# Side-chain edits in a nanobody directed at Alba

A largely helical protein surface that mixes nonpolar, polar and charged side chains poses a chemical problem: a binder must cover the greasy groups without stranding the polar ones away from water. Here the target was the DNA/RNA-binding protein Alba from Candidatus Micrarchaeota, and the binder was a 116-residue nanobody. All structures and binding outcomes below came from computation, not measurement.

Target sequence: MADEMNVANDETRTEEEGRKTNETNIVYIGKKPTMNYVLAVVTQFNNGMNEVSIKARGNSISKAVDVKEIVINKFLTDVKQKDISTASEELTNEDGSKSKVSSINITLMK

Starting nanobody: QVQLQESGGGLVQAGGSLRLSCAASGNINSNFAMGWYRQAPGKEREFVAGIRRGTTLYADSVKGRFTISRDNAKNTVYLQMNSLKPEDTAVYYCAAWTPDGRDEYWGQGTQVTVSS

Here is the predicted structure of the unmutated complex.
Amino acid sequence: MADEMNVANDETRTEEEGRKTNETNIVYIGKKPTMNYVLAVVTQFNNGMNEVSIKARGNSISKAVDVKEIVINKFLTDVKQKDISTASEELTNEDGSKSKVSSINITLMK
Amino acid sequence: QVQLQESGGGLVQAGGSLRLSCAASGNINSNFAMGWYRQAPGKEREFVAGIRRGTTLYADSVKGRFTISRDNAKNTVYLQMNSLKPEDTAVYYCAAWTPDGRDEYWGQGTQVTVSS
Repeated sequence: MADEMNVANDETRTEEEGRKTNETNIVYIGKKPTMNYVLAVVTQFNNGMNEVSIKARGNSISKAVDVKEIVINKFLTDVKQKDISTASEELTNEDGSKSKVSSINITLMK
Repeated sequence: QVQLQESGGGLVQAGGSLRLSCAASGNINSNFAMGWYRQAPGKEREFVAGIRRGTTLYADSVKGRFTISRDNAKNTVYLQMNSLKPEDTAVYYCAAWTPDGRDEYWGQGTQVTVSS
């Protein structure tokens, strides 16, 4: 759960989106309150992103779904879910043992 | 329980300004997100502006004209509306969300009417 990243928008805020207008468009869900991530996602769209991904692991997956629903239904109703994918990931614990964790990637698009 | 009370609505000529206030009471603190929505006749309620711990958001239609701010000591949020247009005519609602986003609270709304 270590890194909660506020992804900053690139300097390209033009009305017309180019082929590669964003360098970071991913919000990783961590232990901060749900609304922190909601505002981070909305901020990226308001700064000109056309696409934002929400990523989470394990217990944060429910929060990722909450973030997506709140963004679409309460803040940016012109944004749609483009894709959702899940995977099983393997983590190495401090004692060298392995654990599996579920992950989700939710992609939103204007 | 959280209660939200809007004030400051009224009739104003196009190009004018209004300042809306939303006083929150009850079990609310500075970690709640707060914001403003509006609903014009025959339209769906739409997001206008939001704020949480200094981060502000605006709908594209109001950027540069509206400013949201918050007084955490009073749990009060404000919407300064400048350069008002007839298209801004709506009932404006204050909203608040718990930090986990699971509970939402709404005020009763205040009418803003912008005449040509």

Residues are numbered sequentially along each chain, not by an antibody scheme. Every edit was made in the binder, whose variable loops are CDR1, CDR2 and CDR3. Each round was compared with the current lead, initially the starting nanobody, which could not be placed reliably on the target.

## Round 1: L57->Y/D100->T/G101->Y

The combination L57->Y/D100->T/G101->Y ranked lower than the start. It added an aromatic ring to both CDR2 and CDR3 and removed a negative charge from CDR3. Neither design had a dependable placement, so contacts could not explain the decline.

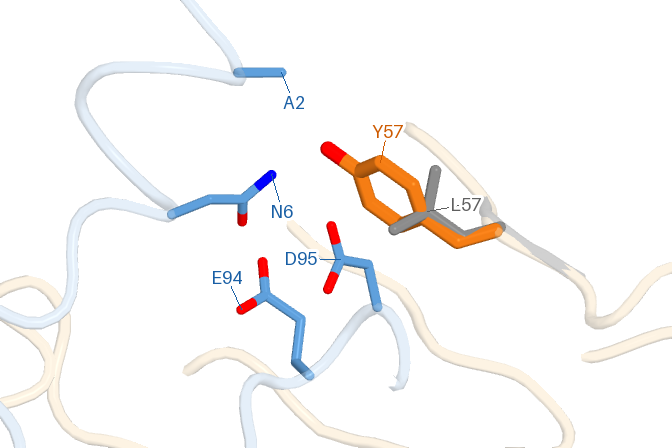
L57->Y near target A2, N6, E94 and D95, with the designs superimposed; close-ups show old side chains in gray, new ones in orange and target residues in blue. These views use one predicted model apiece and draw its polar contacts as dashes; the discussion ignores those that don't recur across predictions.

## Round 2: R52->T

R52->T left the ranking about the same. Replacing a long, positive CDR2 side chain with a short, polar one did not resolve where the nanobody sat, and the edit was not kept.

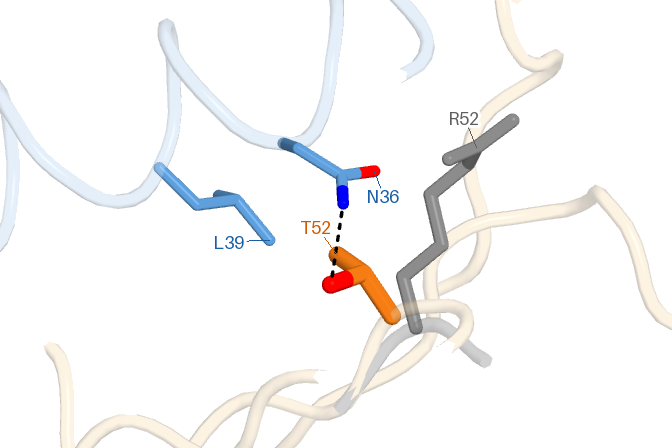
R52->T near target N36 and L39, with the designs superimposed.

## Round 3: W97->V/E104->Q

The calculation disfavored W97->V/E104->Q. CDR3 gave up a large ring and a negative charge together, but with the binding mode still uncertain, neither loss could be tied to a contact.

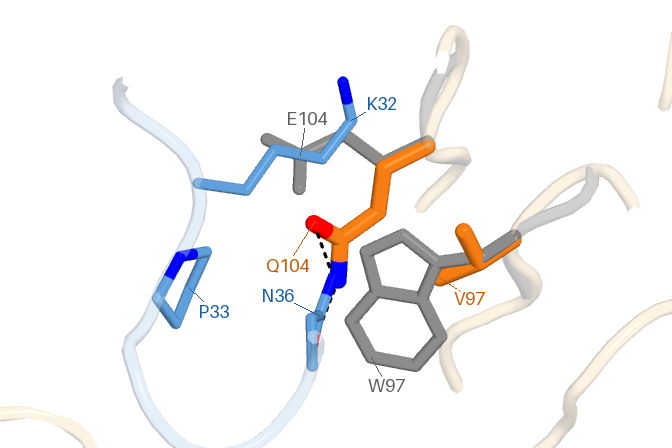
W97->V/E104->Q near target K32, P33 and N36, with the designs superimposed.

## Round 4: L57->V/G101->L/R102->I

L57->V/G101->L/R102->I was predicted to diminish binding. Shortening a CDR2 side chain while making CDR3 greasier produced no reliable complex to interpret. The starting nanobody remained the current lead.

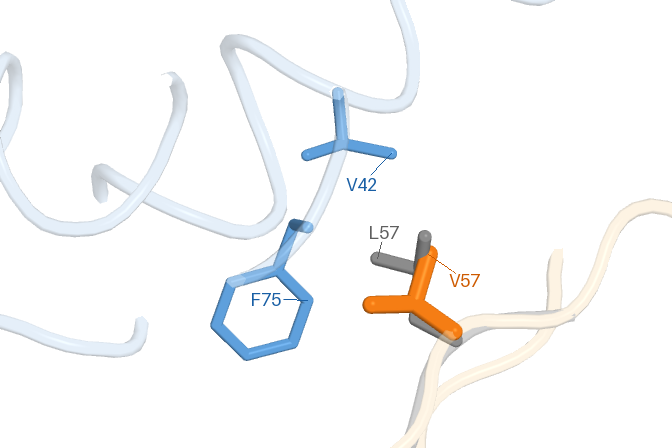
L57->V near target V42 and F75, with the designs superimposed.

## Round 5: L57->V/D100->T

L57->V/D100->T ranked far higher and became the current lead. A defined interface appeared: V57 in CDR2 rested against target L39, V42 and T43, a helical patch suited to a compact nonpolar group, while T100 in CDR3 made a backbone hydrogen bond to target T34. Each edit had already appeared in a lower-ranking combination, and neither could be credited alone.

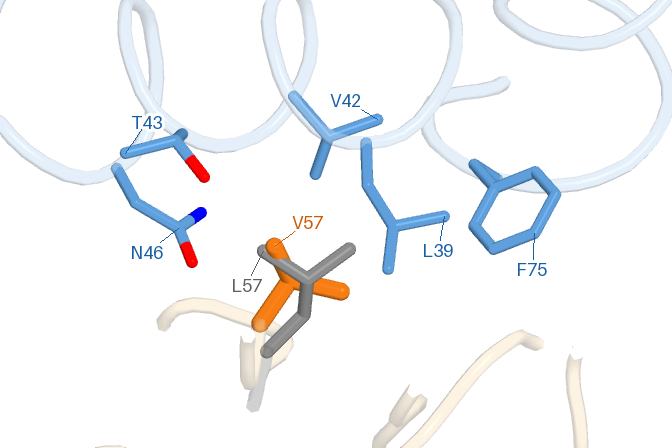
L57->V beside target L39, V42, T43, N46 and F75.

## Round 6: I51->S/V57->I/T100->G

The calculation strongly disfavored I51->S/V57->I/T100->G. In the current lead, I51 of CDR2 only grazed target L39, V57 covered the helical patch and T100 bonded to target T34. The variant lost its defined placement. Weaker support for CDR2, crowding at 57 or a looser CDR3 could each have contributed.

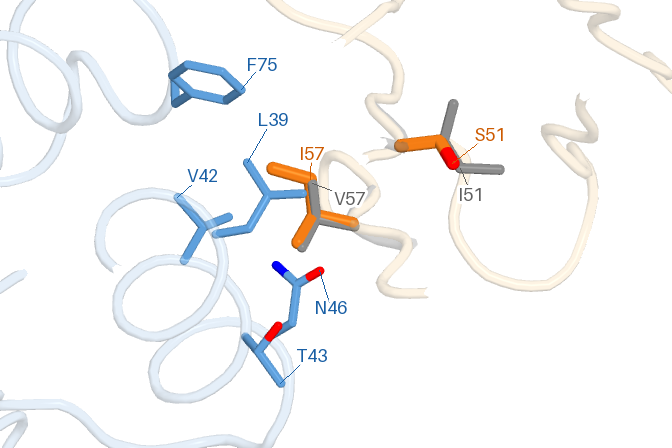
V57->I/I51->S near target L39, V42, T43, N46 and F75, with the designs superimposed.

## Round 7: A33->Y

On its own, A33->Y ranked far lower. The small CDR1 alanine had lain against target M35, and with tyrosine there the complex was no longer reliably modelled. The ring may have lacked room among the surrounding side chains.

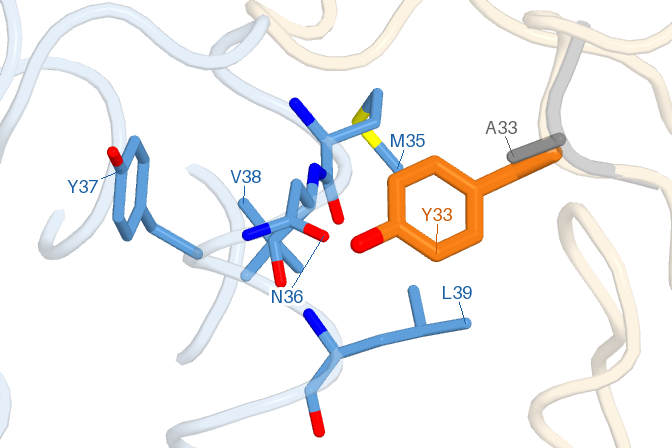
A33->Y near target M35, N36, Y37, V38 and L39, with the designs superimposed.

## Round 8: A33->Y/R52->L/R53->E

A33->Y/R52->L/R53->E was predicted to boost binding, and all three edits entered the current lead. Where alanine had met target M35, Y33 also reached target L39 and F75. In CDR2, R52 had lain against target P33 and M35, whereas L52 contacted target M35, N36 and L39. E53 accepted a hydrogen bond from target N36, where R53 had lacked a steady partner.

The gain came despite binder Y37 losing contact with target K74 and binder D60 approaching the like-charged target D78. Since tyrosine alone had been strongly disfavored, the CDR2 edits apparently accommodated it, though their separate roles were unresolved.

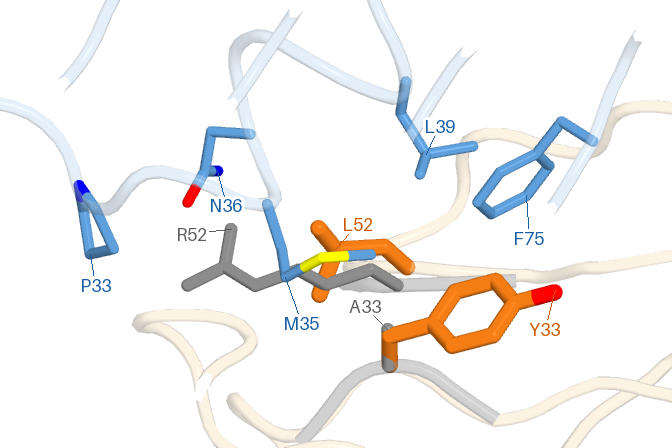
R52->L/A33->Y beside target P33, M35, N36, L39 and F75.

## Round 9: Y33->R

Y33->R was predicted to diminish binding sharply. The ring's contacts with target M35, L39 and F75 gave way to an uncertain placement, probably because a charged group was costly to bury among those nonpolar side chains.

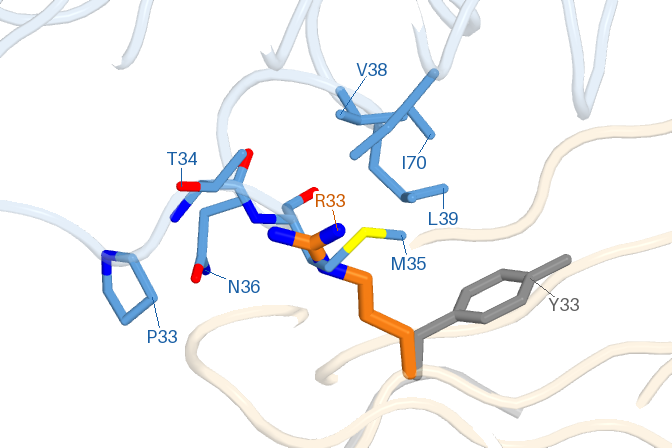
Y33->R near target P33, T34, M35, N36, V38, L39 and I70, with the designs superimposed.

## Round 10: V57->L

Restoring the original leucine with V57->L ranked lower. Valine had contacted target L39 and V42, and leucine added target T43 and F75. Binder T100 also regained its backbone bond to target T34, and binder D60 no longer sat near target D78. These apparent gains did not explain the decline, although the shorter, branched valine may simply have fitted with less strain.

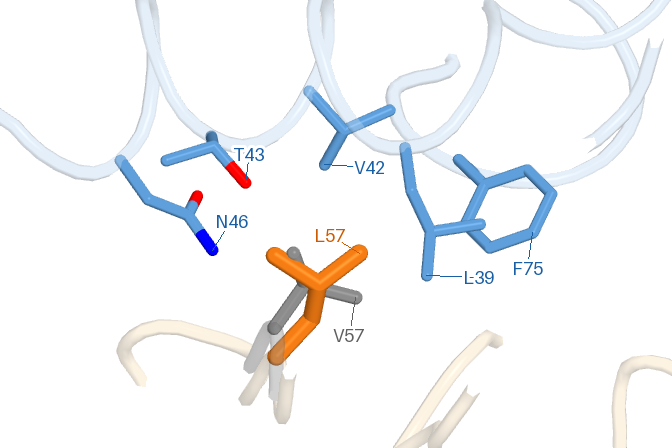
V57->L beside target L39, V42, T43, N46 and F75.

## Round 11: L52->N

The calculation heavily disfavored L52->N. Of leucine's partners, target M35, N36 and L39, asparagine kept only L39. Binder E53 lost its bond to target N36, and binder W97 lost contact with target F75. Recovering the T100 backbone bond and relieving the D60 repulsion did not compensate. A small polar amide probably covered this mostly nonpolar spot poorly.

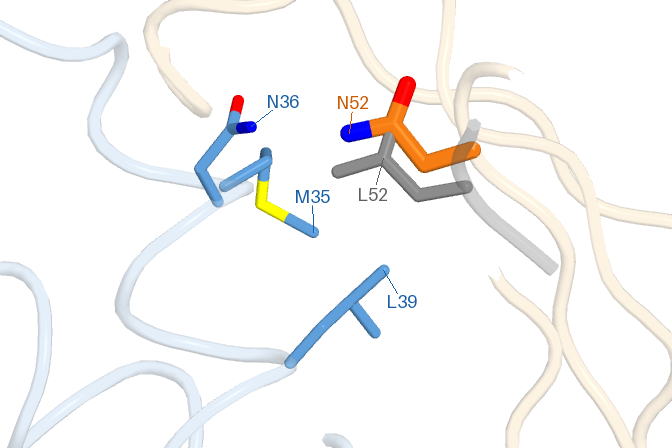
L52->N beside target M35, N36 and L39.

## Round 12: Y33->I

With Y33->I, the design ranked far lower. Isoleucine still touched target M35, L39 and F75, but binder L52 lost target M35 and binder E53 lost its bond to target N36. Nonpolar character alone therefore seemed insufficient at 33, where the ring may also have held CDR2 in position.

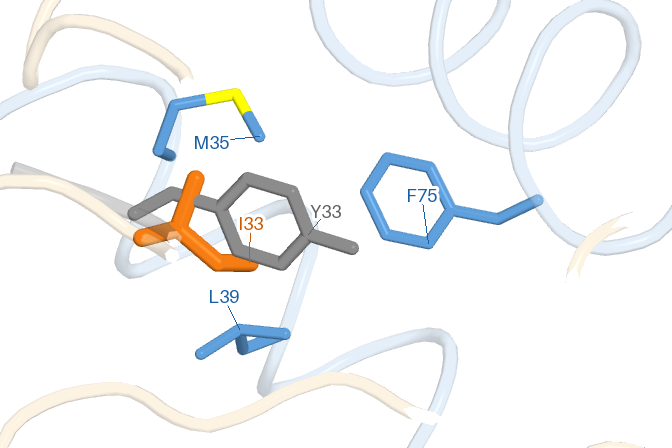
Y33->I beside target M35, L39 and F75.

## Round 13: T55->A/Y58->R/G101->L

T55->A/Y58->R/G101->L was strongly disfavored by the calculation. In CDR2, T55 had brushed target L39 and T43, and Y58 had made a backbone hydrogen bond to target N46. G101 in CDR3 had only skimmed target M35 and I70. The variant had no trustworthy placement, and the effects of added charge and altered bulk could not be separated.

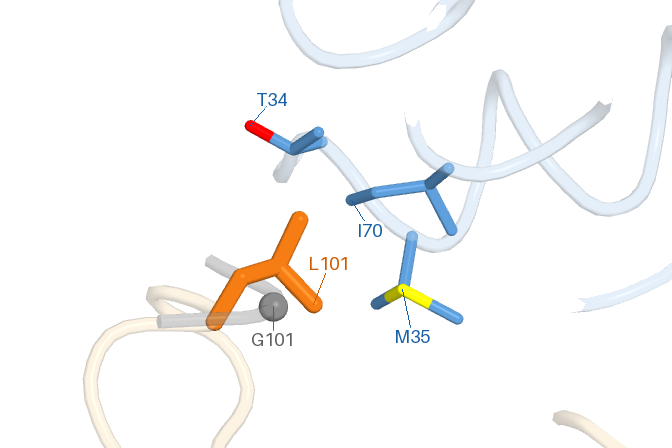
G101->L near target T34, M35 and I70, with the designs superimposed.

## Round 14: L52->F/Y58->Q/G101->P

L52->F/Y58->Q/G101->P ranked lower. The nanobody adopted a different orientation, with F52 against target T43 instead of M35, N36 and L39. Q58 just reached target F75, without the former bond to target N46, and P101 lay against target E15 and E16. Proline may have reshaped CDR3, but no edit was isolated as the cause.

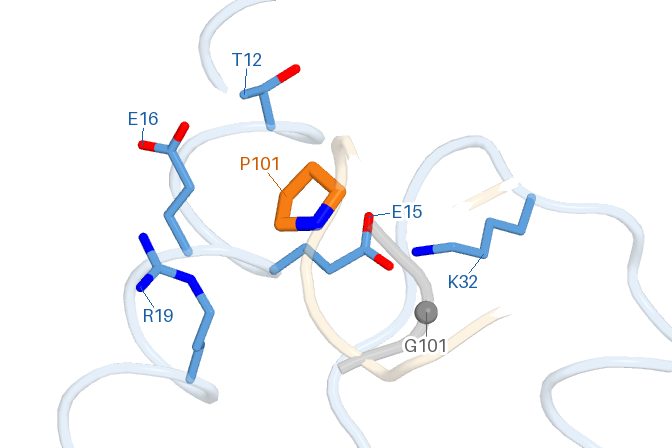
G101->P near target T12, E15, E16, R19 and K32, with the designs superimposed.

## Round 15: P99->L

P99->L was predicted to diminish binding. Like proline, leucine at this CDR3 position contacted target P33 and formed main-chain hydrogen bonds with target T34 and M35. The contacts thus offered no explanation, though proline's rigid ring may have preorganized the loop for that pairing.

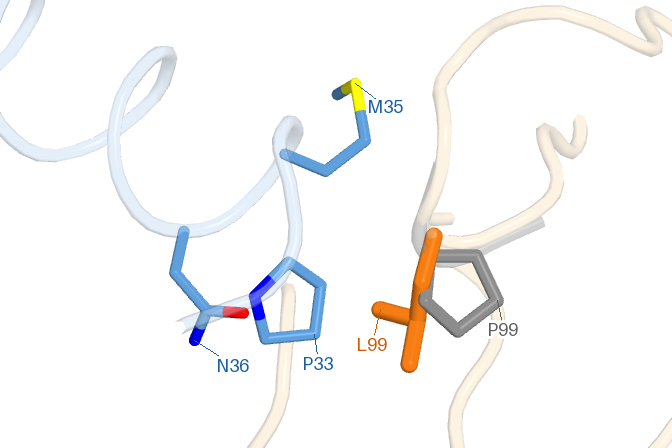
P99->L beside target P33, M35 and N36.

## Round 16: Y33->V/P99->R

The pair Y33->V/P99->R ranked far lower. V33 reached only target M35, abandoning L39 and F75. R99 kept target P33 and gained a hydrogen bond to target N36, but retained main-chain bonding only with target M35. Binder L52, E53 and W97 also lost their links to target M35, N36 and K74, respectively. The pattern echoed round 12, although either edit could have contributed.

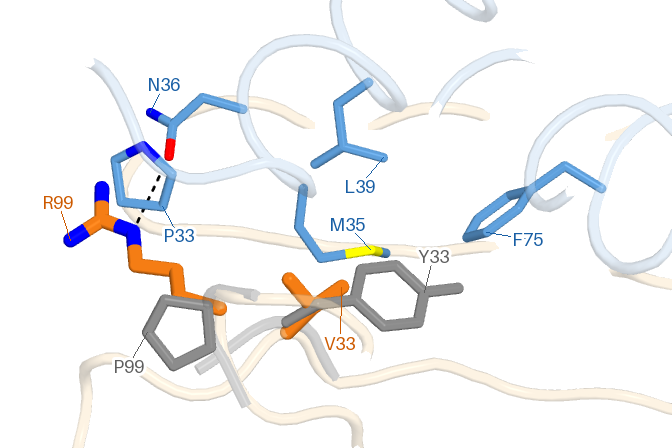
P99->R/Y33->V beside target P33, M35, N36, L39 and F75.

## Round 17: T55->I/P99->N/G101->L

The calculation disfavored T55->I/P99->N/G101->L. I55 remained as marginal to target L39 and T43 as threonine had been, while L101 made firmer contact with target I70. N99 hardly reached target P33 and lost the main-chain bonds to target T34 and M35, and binder E53 lost its bond to target N36. The missing hydrogen bonds plausibly outweighed the added nonpolar contact.

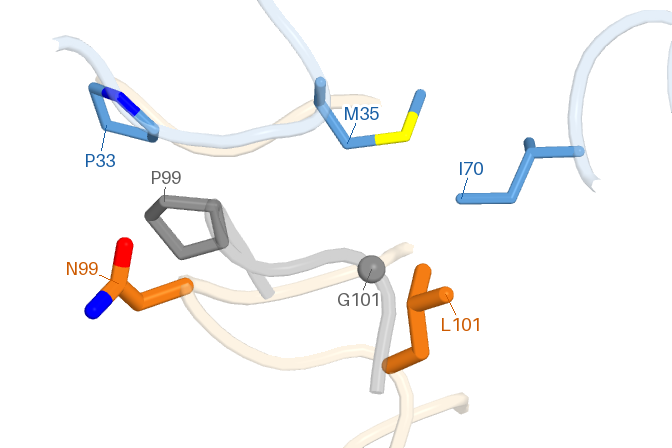
P99->N/G101->L beside target P33, M35 and I70.

## Round 18: L52->Y

L52->Y left predicted binding essentially unchanged and was not kept. Tyrosine preserved the contacts with target M35, N36 and L39 and added a hydrogen bond to that asparagine. Binder V57 gained target F75 and binder T100 bonded to target T34, but binder Y33 lost target L39. The larger side chain seemed to redistribute contacts without a net benefit.

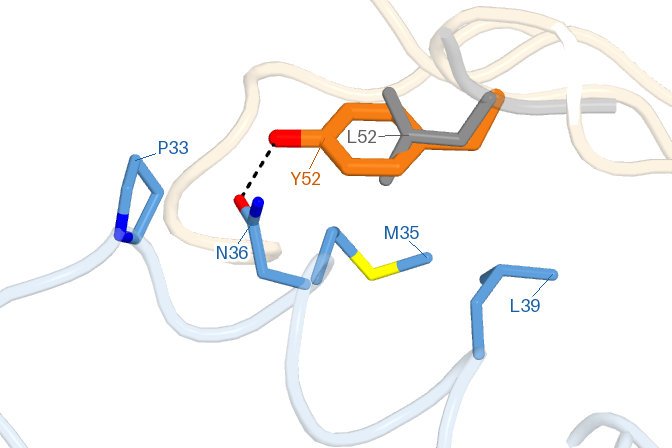
L52->Y beside target P33, M35, N36 and L39.

## Round 19: W97->F

W97->F was favored by the calculation and joined the current lead. Both rings at this CDR3 position contacted target M35, K74 and F75, so the partners alone did not explain the gain. The smaller, wholly nonpolar phenyl ring may have fitted more easily among methionine, phenylalanine and the lysine's hydrocarbon chain.

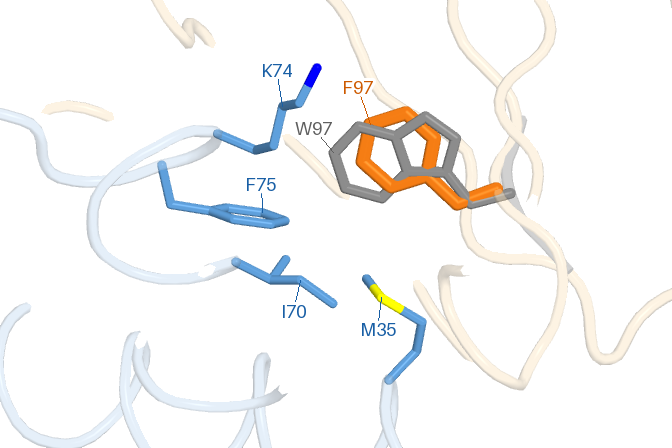
W97->F beside target M35, I70, K74 and F75.

## The resulting design

The best design overall carried A33->Y/R52->L/R53->E/L57->V/W97->F/D100->T. It ranked far higher than the start and had a confidently predicted interface, although whether it actually binds is unknown.

Final nanobody: QVQLQESGGGLVQAGGSLRLSCAASGNINSNFYMGWYRQAPGKEREFVAGILEGTTVYADSVKGRFTISRDNAKNTVYLQMNSLKPEDTAVYYCAAFTPTGRDEYWGQGTQVTVSS

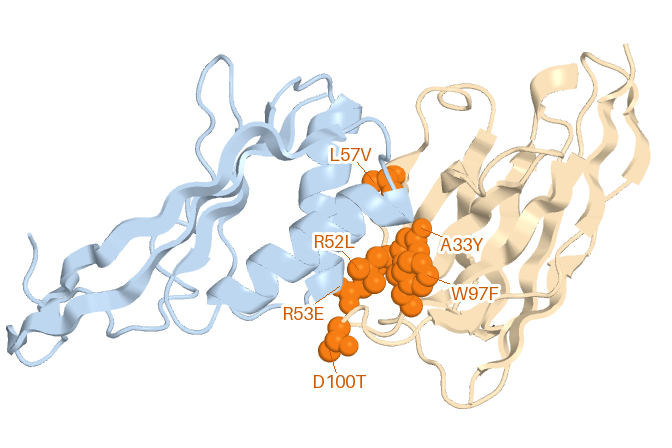
The whole final complex, with the target in pale blue, the binder in pale orange and side chains that differ from the start as orange spheres.

## What the predictions favored at this site

The modelled interface centered on target M35, L39 and F75. The predictions favored aromatic rings at binder 33 and 97, tyrosine and phenylalanine respectively, with a sizeable, mostly nonpolar residue at 52, where leucine and tyrosine were comparable. Compact V57 covered target L39, V42 and T43, and binder framework residue F47 added contact with target F75.

Polar interactions surrounded this core. Binder P99 paired its main chain with target T34 and M35, E53 bonded to target N36, and Y58 made a backbone bond to target N46. Binder Y37 and K63 bonded to the backbones of target K74 and N46, respectively, while binder E104 and D60 formed salt bridges with target K74 and K110. Most of these were never tested singly. T100 was retained, but its bond to target T34 was not a steady feature.

The predictions argued against arginine or isoleucine in place of binder Y33, a small polar residue at 52, leucine at 57 and replacing P99. Extra contacts alone did not ensure a higher rank. Above all, the calculation favored side chains that fitted together: tyrosine at 33 was strongly disfavored beside R52 and R53, yet costly to replace beside L52 and E53.